# Reading an antibody interface: a Campylobacter DUF4102 protein

The target is a DUF4102 domain-containing protein from Campylobacter, and the sequence used here may represent just one domain of it.

Target sequence: MLTQKDIVNISPKDKKFLISDSDNLFVLVYPSGKKSFVFDCKDPKTRKLKRITLGQFPQISIKEARDKKMR

The starting binder is an antibody Fv, made of heavy and light variable domains: VH: QVQLVQSGAEVKETGESLNISCKVSGNSFTSSLVSWVRQMPGNGLEWMGRIYFGDSDTNYRPSFQGHVTISADKSTSTAYLQWRSLKASDTAMYYCARYSVGDDDDDDDDDDDMIWGQGTMVTVSS VL: EIVMTQSPLTLPVTPGAPASISCRSSQSYIGGLKLLSVDWYLQKPGQSPQLLIYLVTERASGVPDRFSGSGSGTDFTLKISRVEAEDVGVYYCMQVLRPYDFGQGTRLEIK

A model of the two together, with the target as the first chain:
Amino acid sequence: MLTQKDIVNISPKDKKFLISDSDNLFVLVYPSGKKSFVFDCKDPKTRKLKRITLGQFPQISIKEARDKKMR
Amino acid sequence: QVQLVQSGAEVKETGESLNISCKVSGNSFTSSLVSWVRQMPGNGLEWMGRIYFGDSDTNYRPSFQGHVTISADKSTSTAYLQWRSLKASDTAMYYCARYSVGDDDDDDDDDDDMIWGQGTMVTVSS
Amino acid sequence: EIVMTQSPLTLPVTPGAPASISCRSSQSYIGGLKLLSVDWYLQKPGQSPQLLIYLVTERASGVPDRFSGSGSGTDFTLKISRVEAEDVGVYYCMQVLRPYDFGQGTRLEIK
């Protein structure tokens, strides 16, 4: 599981990439250095995966992101 | 809409120099990260290297370092792939591909897709 | 460099049947963190490659929903729920964690 220090220390790359925290919760890292929390879930209507943005680091913490995904 | 237009096909002999081009049109030039990709006849795709137009920083696959030079001309929004001395094994299709690393990544559904040029066929006879 | 290994290399499919293409990366951890970034491209005959899937699961604009991507760790999969004639071509996975590294390609053919 990720810590706040892990997220602060992630360096950007040429293209966007994901870092896994827990079941379907990720940090999306942009080339600019921007970091967002995203959650993969199944749309009950279409039965297909969709990716929901929970908020931007550090405006929300990894703990807050985990709490939001439980909703 | 961003488009990449590459220079025309080339027929060369071993030992000759060559410079092929990839013009990036459309959005901001300085946010473009342009890669060159080789496809030898009957083979798959092979990333060669890339240049960031913002600061001209380059990065090469080690097997191509020293054999090719990647550069850009900011005034014409054009990337280049250059050989000082061609080998017969340089016979291939060459693609350029562009990715935006722009500061405004906050757009909902911002499409950061890699956009490809049409390819430049290079034939090198011995 | 990250080695991307695709399976199968040639995939003959009856029209209307499902298809599945596997891609395995040699590395997914950097600094003890599990990184995920796999794209899928289709190169139709005589054309430039075009993006199908990015960030493991996201369909590019205009890509039909019969295409889906999945994966975790080092194992990634592209699925086509019902193959159509226009799907013929070579499929490449690509890892973007270092400079880009392509798989060797999977040629999809109609039987």

The site centres on the target's charged loop from K13 to K16 and the strand that follows, F17 to S20. It extends to target F26 and L28, and to another strand running from K48 to R51. Binder residues are always labelled heavy or light, and numbering is sequential along each chain, without an antibody numbering scheme.

All structures and binding effects described here are computed, and none has been measured. Each trial mutates the best design so far, called the reference, and is compared with it.

## Trial 1

My read on heavy Y99I + light L55E is a large loss in predicted affinity. In the reference, heavy Y99 rests against target K15 and hydrogen-bonds to the K16 backbone, while light L55 nestles among target K16, F17 and L28. The variant cannot be placed reliably. Isoleucine cannot make that hydrogen bond, and glutamate brings charge to a largely greasy patch, so either could be responsible.

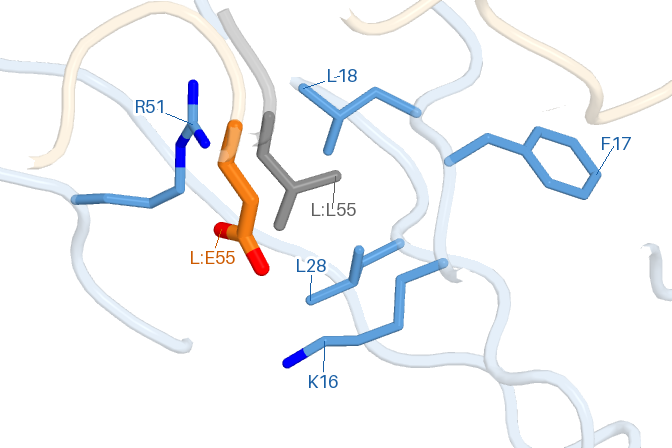
Light L55E laid onto the reference pose, with the old side chain gray, the new one orange and target K16, F17, L18, L28 and R51 blue. Each close-up shows one of several predicted models, with close polar atoms joined by dashes; the text goes by what most predictions agree on, which may be fewer bonds.

## Trial 2

Heavy D112S + light T57R + light V96A + light Y100K is predicted to leave the binder holding the target less tightly. Heavy S112 replaces a salt bridge to target K16 with a hydrogen bond. Light A96 and light K100 largely give up contact with target K15, and light L97 loses its backbone bond to target K13. Light R57 gains a salt bridge to target D40 but sits near the like-charged R51. The cost may be shared.

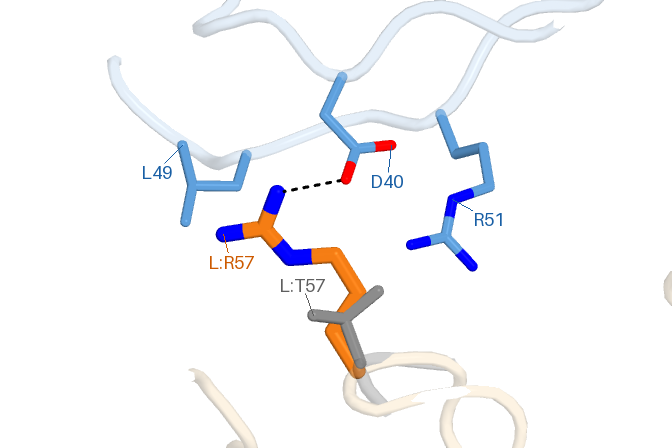
Light T57R with target D40, L49 and R51.

## Trial 3

The expectation is that heavy L33T + heavy R50Y + heavy D106Y + light L97V greatly weakens binding. In the reference, heavy L33 touches target D14, heavy R50 forms a salt bridge with it, and light L97 holds target K13. Heavy D106 only grazes target K34. No dependable bound structure emerges. Losing the positive partner of target D14 is a plausible cause, though this trial does not isolate it.

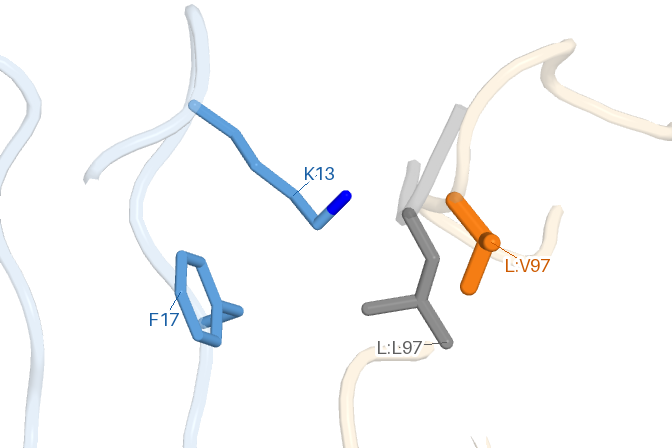
Light L97V with target K13 and F17.

## Trial 4

Heavy Y99E + light T57N: a much worse binder, by prediction. The original residues hydrogen-bond to the target's K16 backbone and to R51, respectively, and the variant's placement is too uncertain to show what replaces them. Charged glutamate has neither tyrosine's ring nor its ability to donate a hydrogen bond, while asparagine may fit less well against target L49.

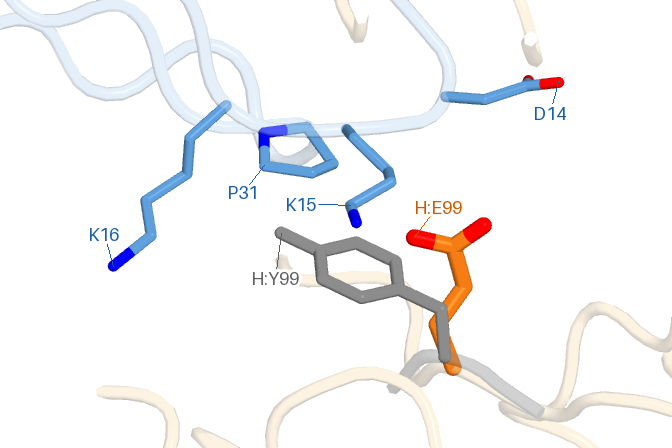
Heavy Y99E laid onto the reference pose beside target D14, K15, K16 and P31.

## Trial 5

Under light K34H + light S37Y, computed affinity falls steeply. Both positions lie in CDR-L1, which runs alongside the target strand. Light K34 pairs backbone to backbone with target S20, and the small light S37 bonds to the target K16 backbone while touching F17. A tyrosine might crowd this close pairing, but there is no trustworthy model of the complex to confirm it.

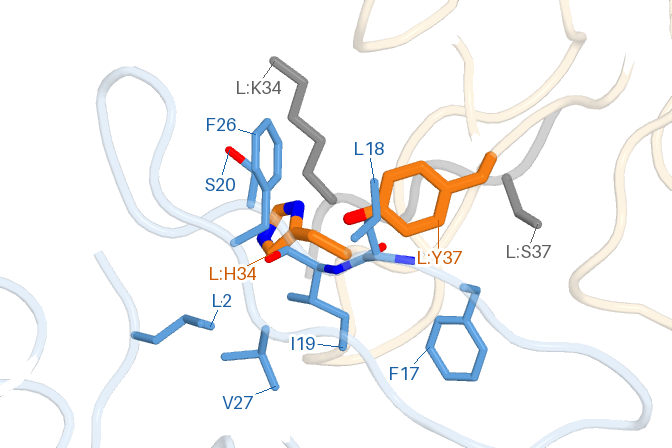
Light K34H + light S37Y laid onto the reference pose, with target residues including F17, L18, I19 and S20.

## Trial 6

With heavy D106E + light D39F, modelled binding weakens sharply. The heavy mutation keeps its charge at a position that hardly reaches target K34, whereas the light mutation removes a salt bridge to target K15. That makes light D39F the likelier culprit, although the variant has no well-defined binding arrangement to inspect.

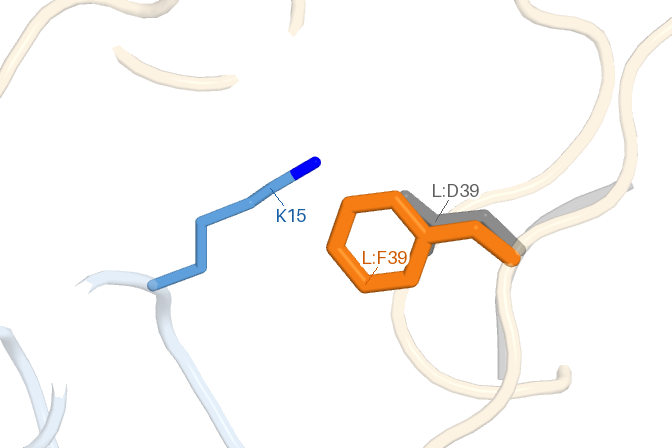
Light D39F laid onto the reference pose beside target K15.

## Trial 7

My read on heavy Y99F is a large drop in predicted affinity. Phenylalanine keeps the ring that lies against target K15 and lacks only the hydroxyl, yet the complex is no longer modelled with confidence. Because this mutation comes alone, it suggests that the hydrogen bond to the target K16 backbone matters in this reference, and that a ring by itself is insufficient.

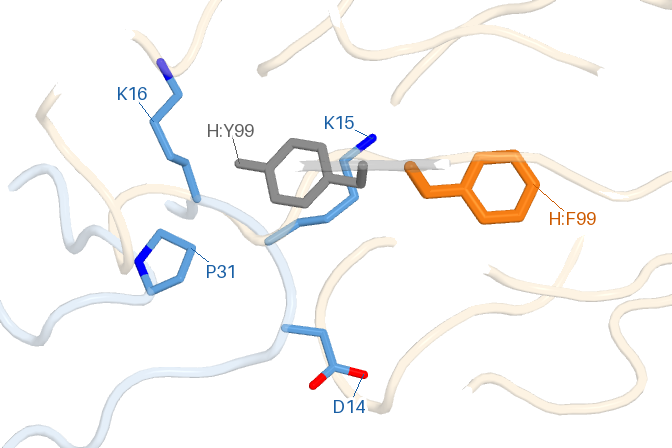
Heavy Y99F laid onto the reference pose beside target D14, K15, K16 and P31.

## Trial 8

Light L33I + light L55K + light T57M + light E58K is expected to leave the binder gripping far less tightly. Light L33 ordinarily meets target D6, I10 and I19, and the other positions, all in CDR-L2, engage target R51. The new contacts cannot be read reliably. Charge offers one explanation: light E58K turns a salt bridge into potential repulsion, and light L55K adds another positive charge near target K16 and R51.

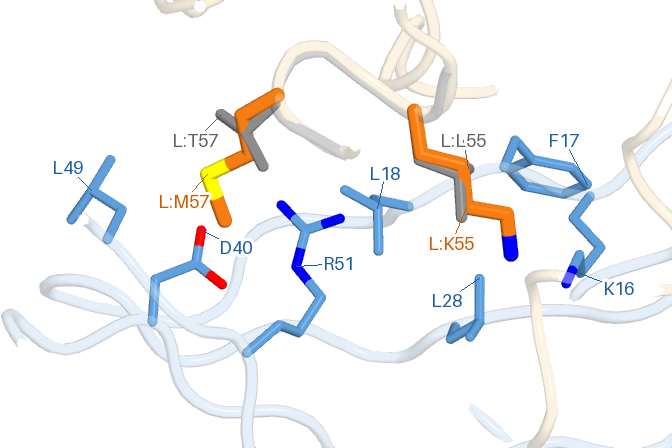
Light L55K + light T57M laid onto the reference pose, with target residues including K16, F17, L28, L49 and R51.

## Trial 9

The prediction is that heavy Y99N + light L35V + light E58D + light V96A leaves binding about unchanged. Heavy N99 hydrogen-bonds to the target backbone at D14 instead of K16, suggesting that a small donor can stand in for tyrosine. Light V35 still touches target F17 and I19, light D58 keeps the salt bridge to target R51, and light A96 meets target K15. The starting design remains the reference.

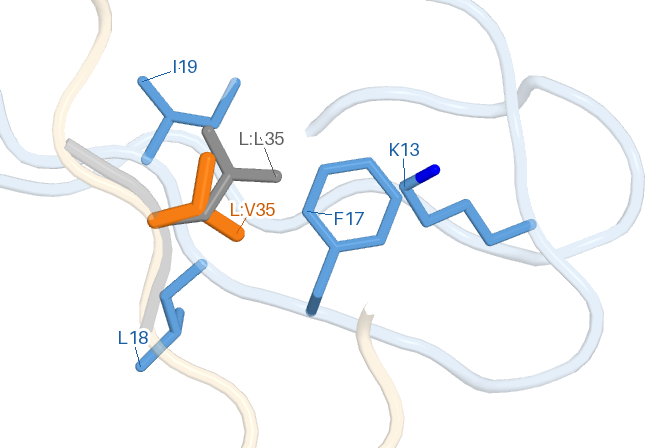
Light L35V with target K13, F17, L18 and I19.

## Trial 10

Light L97I: no real change in computed binding. This CDR-L3 residue loses its backbone hydrogen bond to target K13 and now only brushes that lysine. Meanwhile, light L35 comes into contact with target K13, which may compensate. The mutation is not kept.

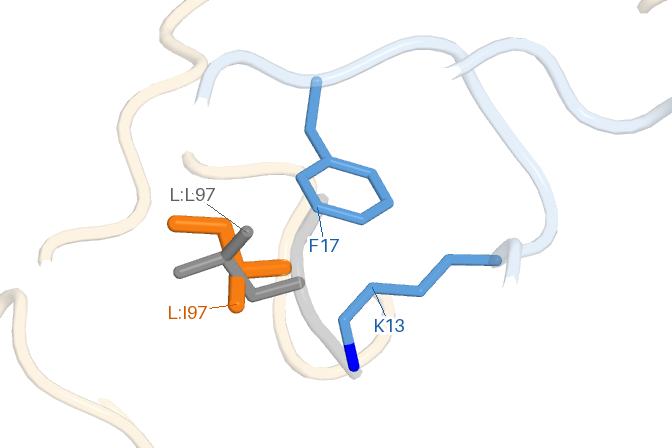
Light L97I with target K13 and F17.

## Trial 11

Under heavy M114E + light T57F, predicted affinity moves upward. Heavy M114 scarcely reaches target K15, but glutamate forms a salt bridge with it. Light F57 trades a hydrogen bond to target R51 for broad contact across D40, L49, K50 and R51.

Elsewhere, heavy D104 meets target Y30, light E58 loses its packing against target R51, and light R59 approaches the like-charged target K48. Charge pairing and aromatic packing may both contribute to the gain. Both mutations enter the new reference.

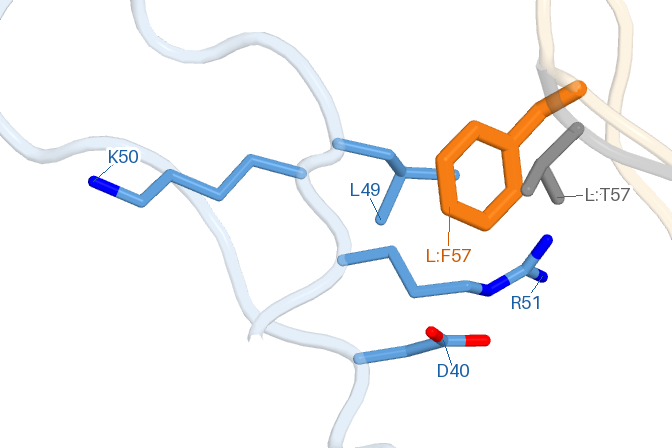
Light T57F with target D40, L49, K50 and R51.

## Trial 12

With light L35I, modelled binding holds roughly steady. Isoleucine stays against target I19 but lets go of F17, and light L33 loses touch with target D6. Together with the earlier valine, this suggests some freedom in the shape of the aliphatic side chain here. The reference is unchanged.

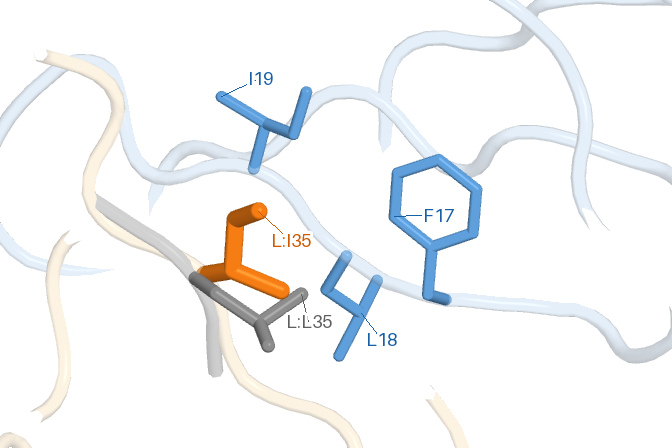
Light L35I with target F17, L18 and I19.

## Trial 13

My read on light K34W is a large loss in expected affinity. The backbone hydrogen bond with target S20 survives, but the packing against that serine disappears. Heavy D104 also parts from target Y30, and light L33 from target D6. The bulky ring may shift how the loops sit, although these modest contact changes do not fully explain so large an effect.

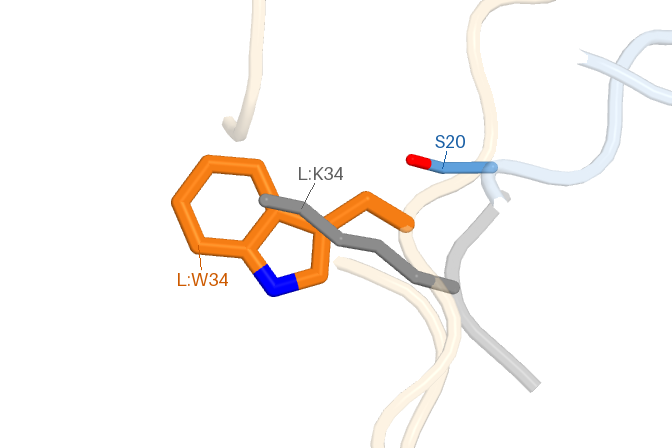
Light K34W with target S20.

## Trial 14

Light L36H is predicted to leave the binder holding the target more tightly. Histidine preserves the backbone pairing with target L18 and the contact with F26, and adds packing against L18. Its flat ring seems to fit this surface better than branched leucine does. The gain belongs to this single mutation, which joins the reference.

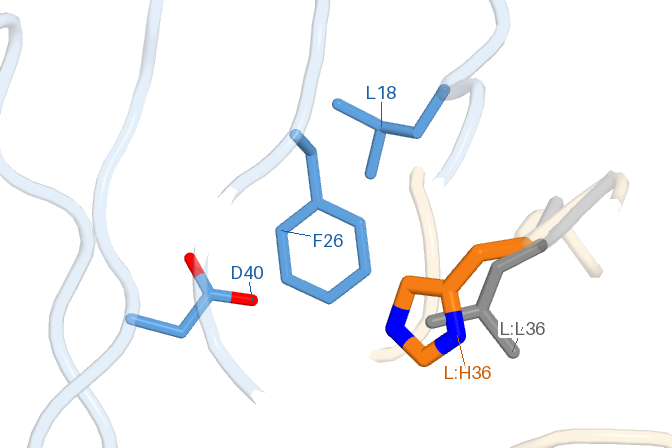
Light L36H with target L18, F26 and D40.

## Trial 15

The expectation is that light D39K severely weakens binding. A salt bridge to target K15 gives way to neighbouring positive charges, and light Y41 loses its hydrogen bond to the same lysine. This agrees with the loss seen when light D39F was part of a pair, and suggests that target K15 favors an acidic partner here.

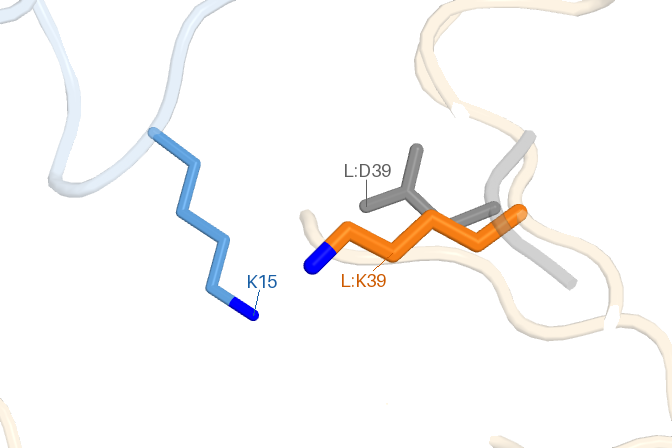
Light D39K with target K15.

## Trial 16

Heavy L33I + heavy Y99H + light K34Q + light R59L: a better binder, as computed. In this reference, heavy Y99 lies against target D14 and K15 without its original hydrogen bond. Histidine bonds to the target D14 backbone while staying against K15. Heavy I33 and light Q34 preserve the contacts with target D14 and S20, respectively, though light Y100 loses a hydrogen bond to target D14.

Light 59 makes no lasting contact before or after, but leucine might relieve repulsion from target K48. No one mutation can take the credit, and all are carried forward.

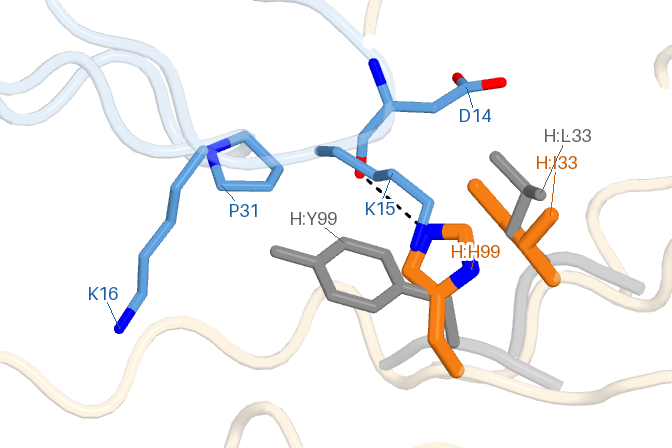
Heavy L33I + heavy Y99H with target D14, K15, K16 and P31.

## Trial 17

Under heavy H99Y + light Y29F + light Q34E + light H36E, predicted affinity moves downward. Heavy Y99 touches target D14, K15 and P31 but lacks histidine's backbone bond. Light E36 keeps its backbone pairing with target L18 while losing the packing there, and light R98 loses its contact and salt bridge with target D14.

Light E34 still holds target S20, and light 29 remains without a steady contact. A new contact between light V96 and target F17 apparently cannot offset the losses, so the reference stands.

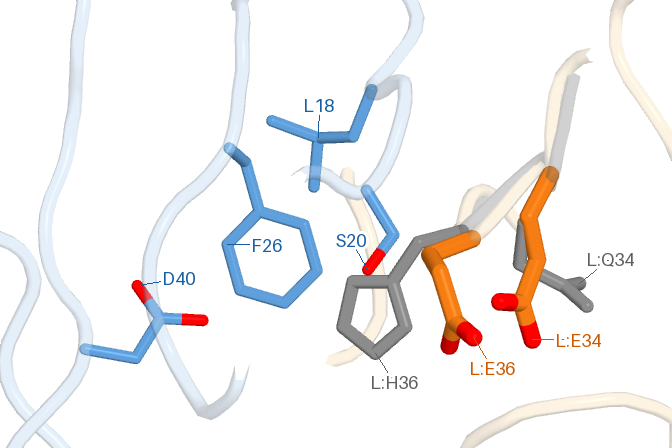
Light Q34E + light H36E with target L18, S20, F26 and D40.

## What this target wants from a binder

The best design overall comes from trial 16 and is predicted to bind far better than the start, with a confidently modelled interface. It carries heavy L33I + heavy Y99H + heavy M114E + light K34Q + light L36H + light T57F + light R59L.

Final sequence: VH: QVQLVQSGAEVKETGESLNISCKVSGNSFTSSIVSWVRQMPGNGLEWMGRIYFGDSDTNYRPSFQGHVTISADKSTSTAYLQWRSLKASDTAMYYCARHSVGDDDDDDDDDDDEIWGQGTMVTVSS VL: EIVMTQSPLTLPVTPGAPASISCRSSQSYIGGLQLHSVDWYLQKPGQSPQLLIYLVFELASGVPDRFSGSGSGTDFTLKISRVEAEDVGVYYCMQVLRPYDFGQGTRLEIK

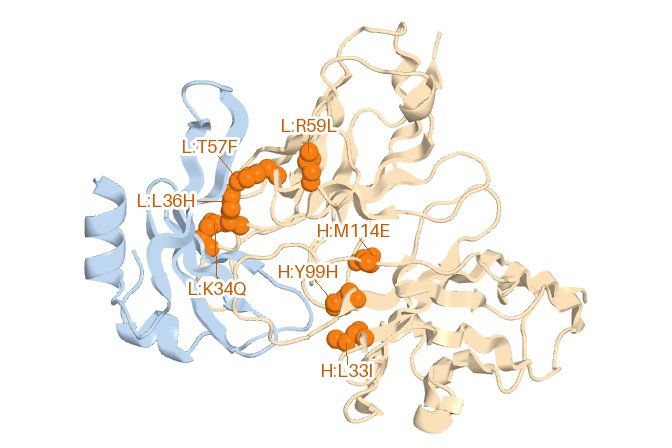
The whole final complex, with the target pale blue, the binder pale orange and side chains that differ from the start as orange spheres.

At the target's charged loop, the predictions favor complementary charges: heavy R50 and light R98 for target D14, heavy E114 for target K15, and heavy D112 for target K16. They also favor keeping light D39, although its earlier salt bridge is not among the final contacts. Heavy 99 appears to suit a side chain able to donate a hydrogen bond, such as histidine.

Along the target strand, they favor backbone pairing through light 34 and light 36, with a flexible polar residue such as glutamine at the former and histidine at the latter. Aliphatic residues at light 33 and light 35 and a small serine at light 37 complete this edge. Around target R51, the favored combination is hydrophobic light L55, aromatic light F57 and an acid at light 58, with light D65 pairing with target K48 nearby.

The clearest things to avoid, each predicted to be costly alone, are a positive charge at light 39, tryptophan at light 34 and phenylalanine at heavy 99. Charge at light 55, bulk at light 37 and loss of heavy R50 also look unfavorable, but that evidence comes only from combined mutations.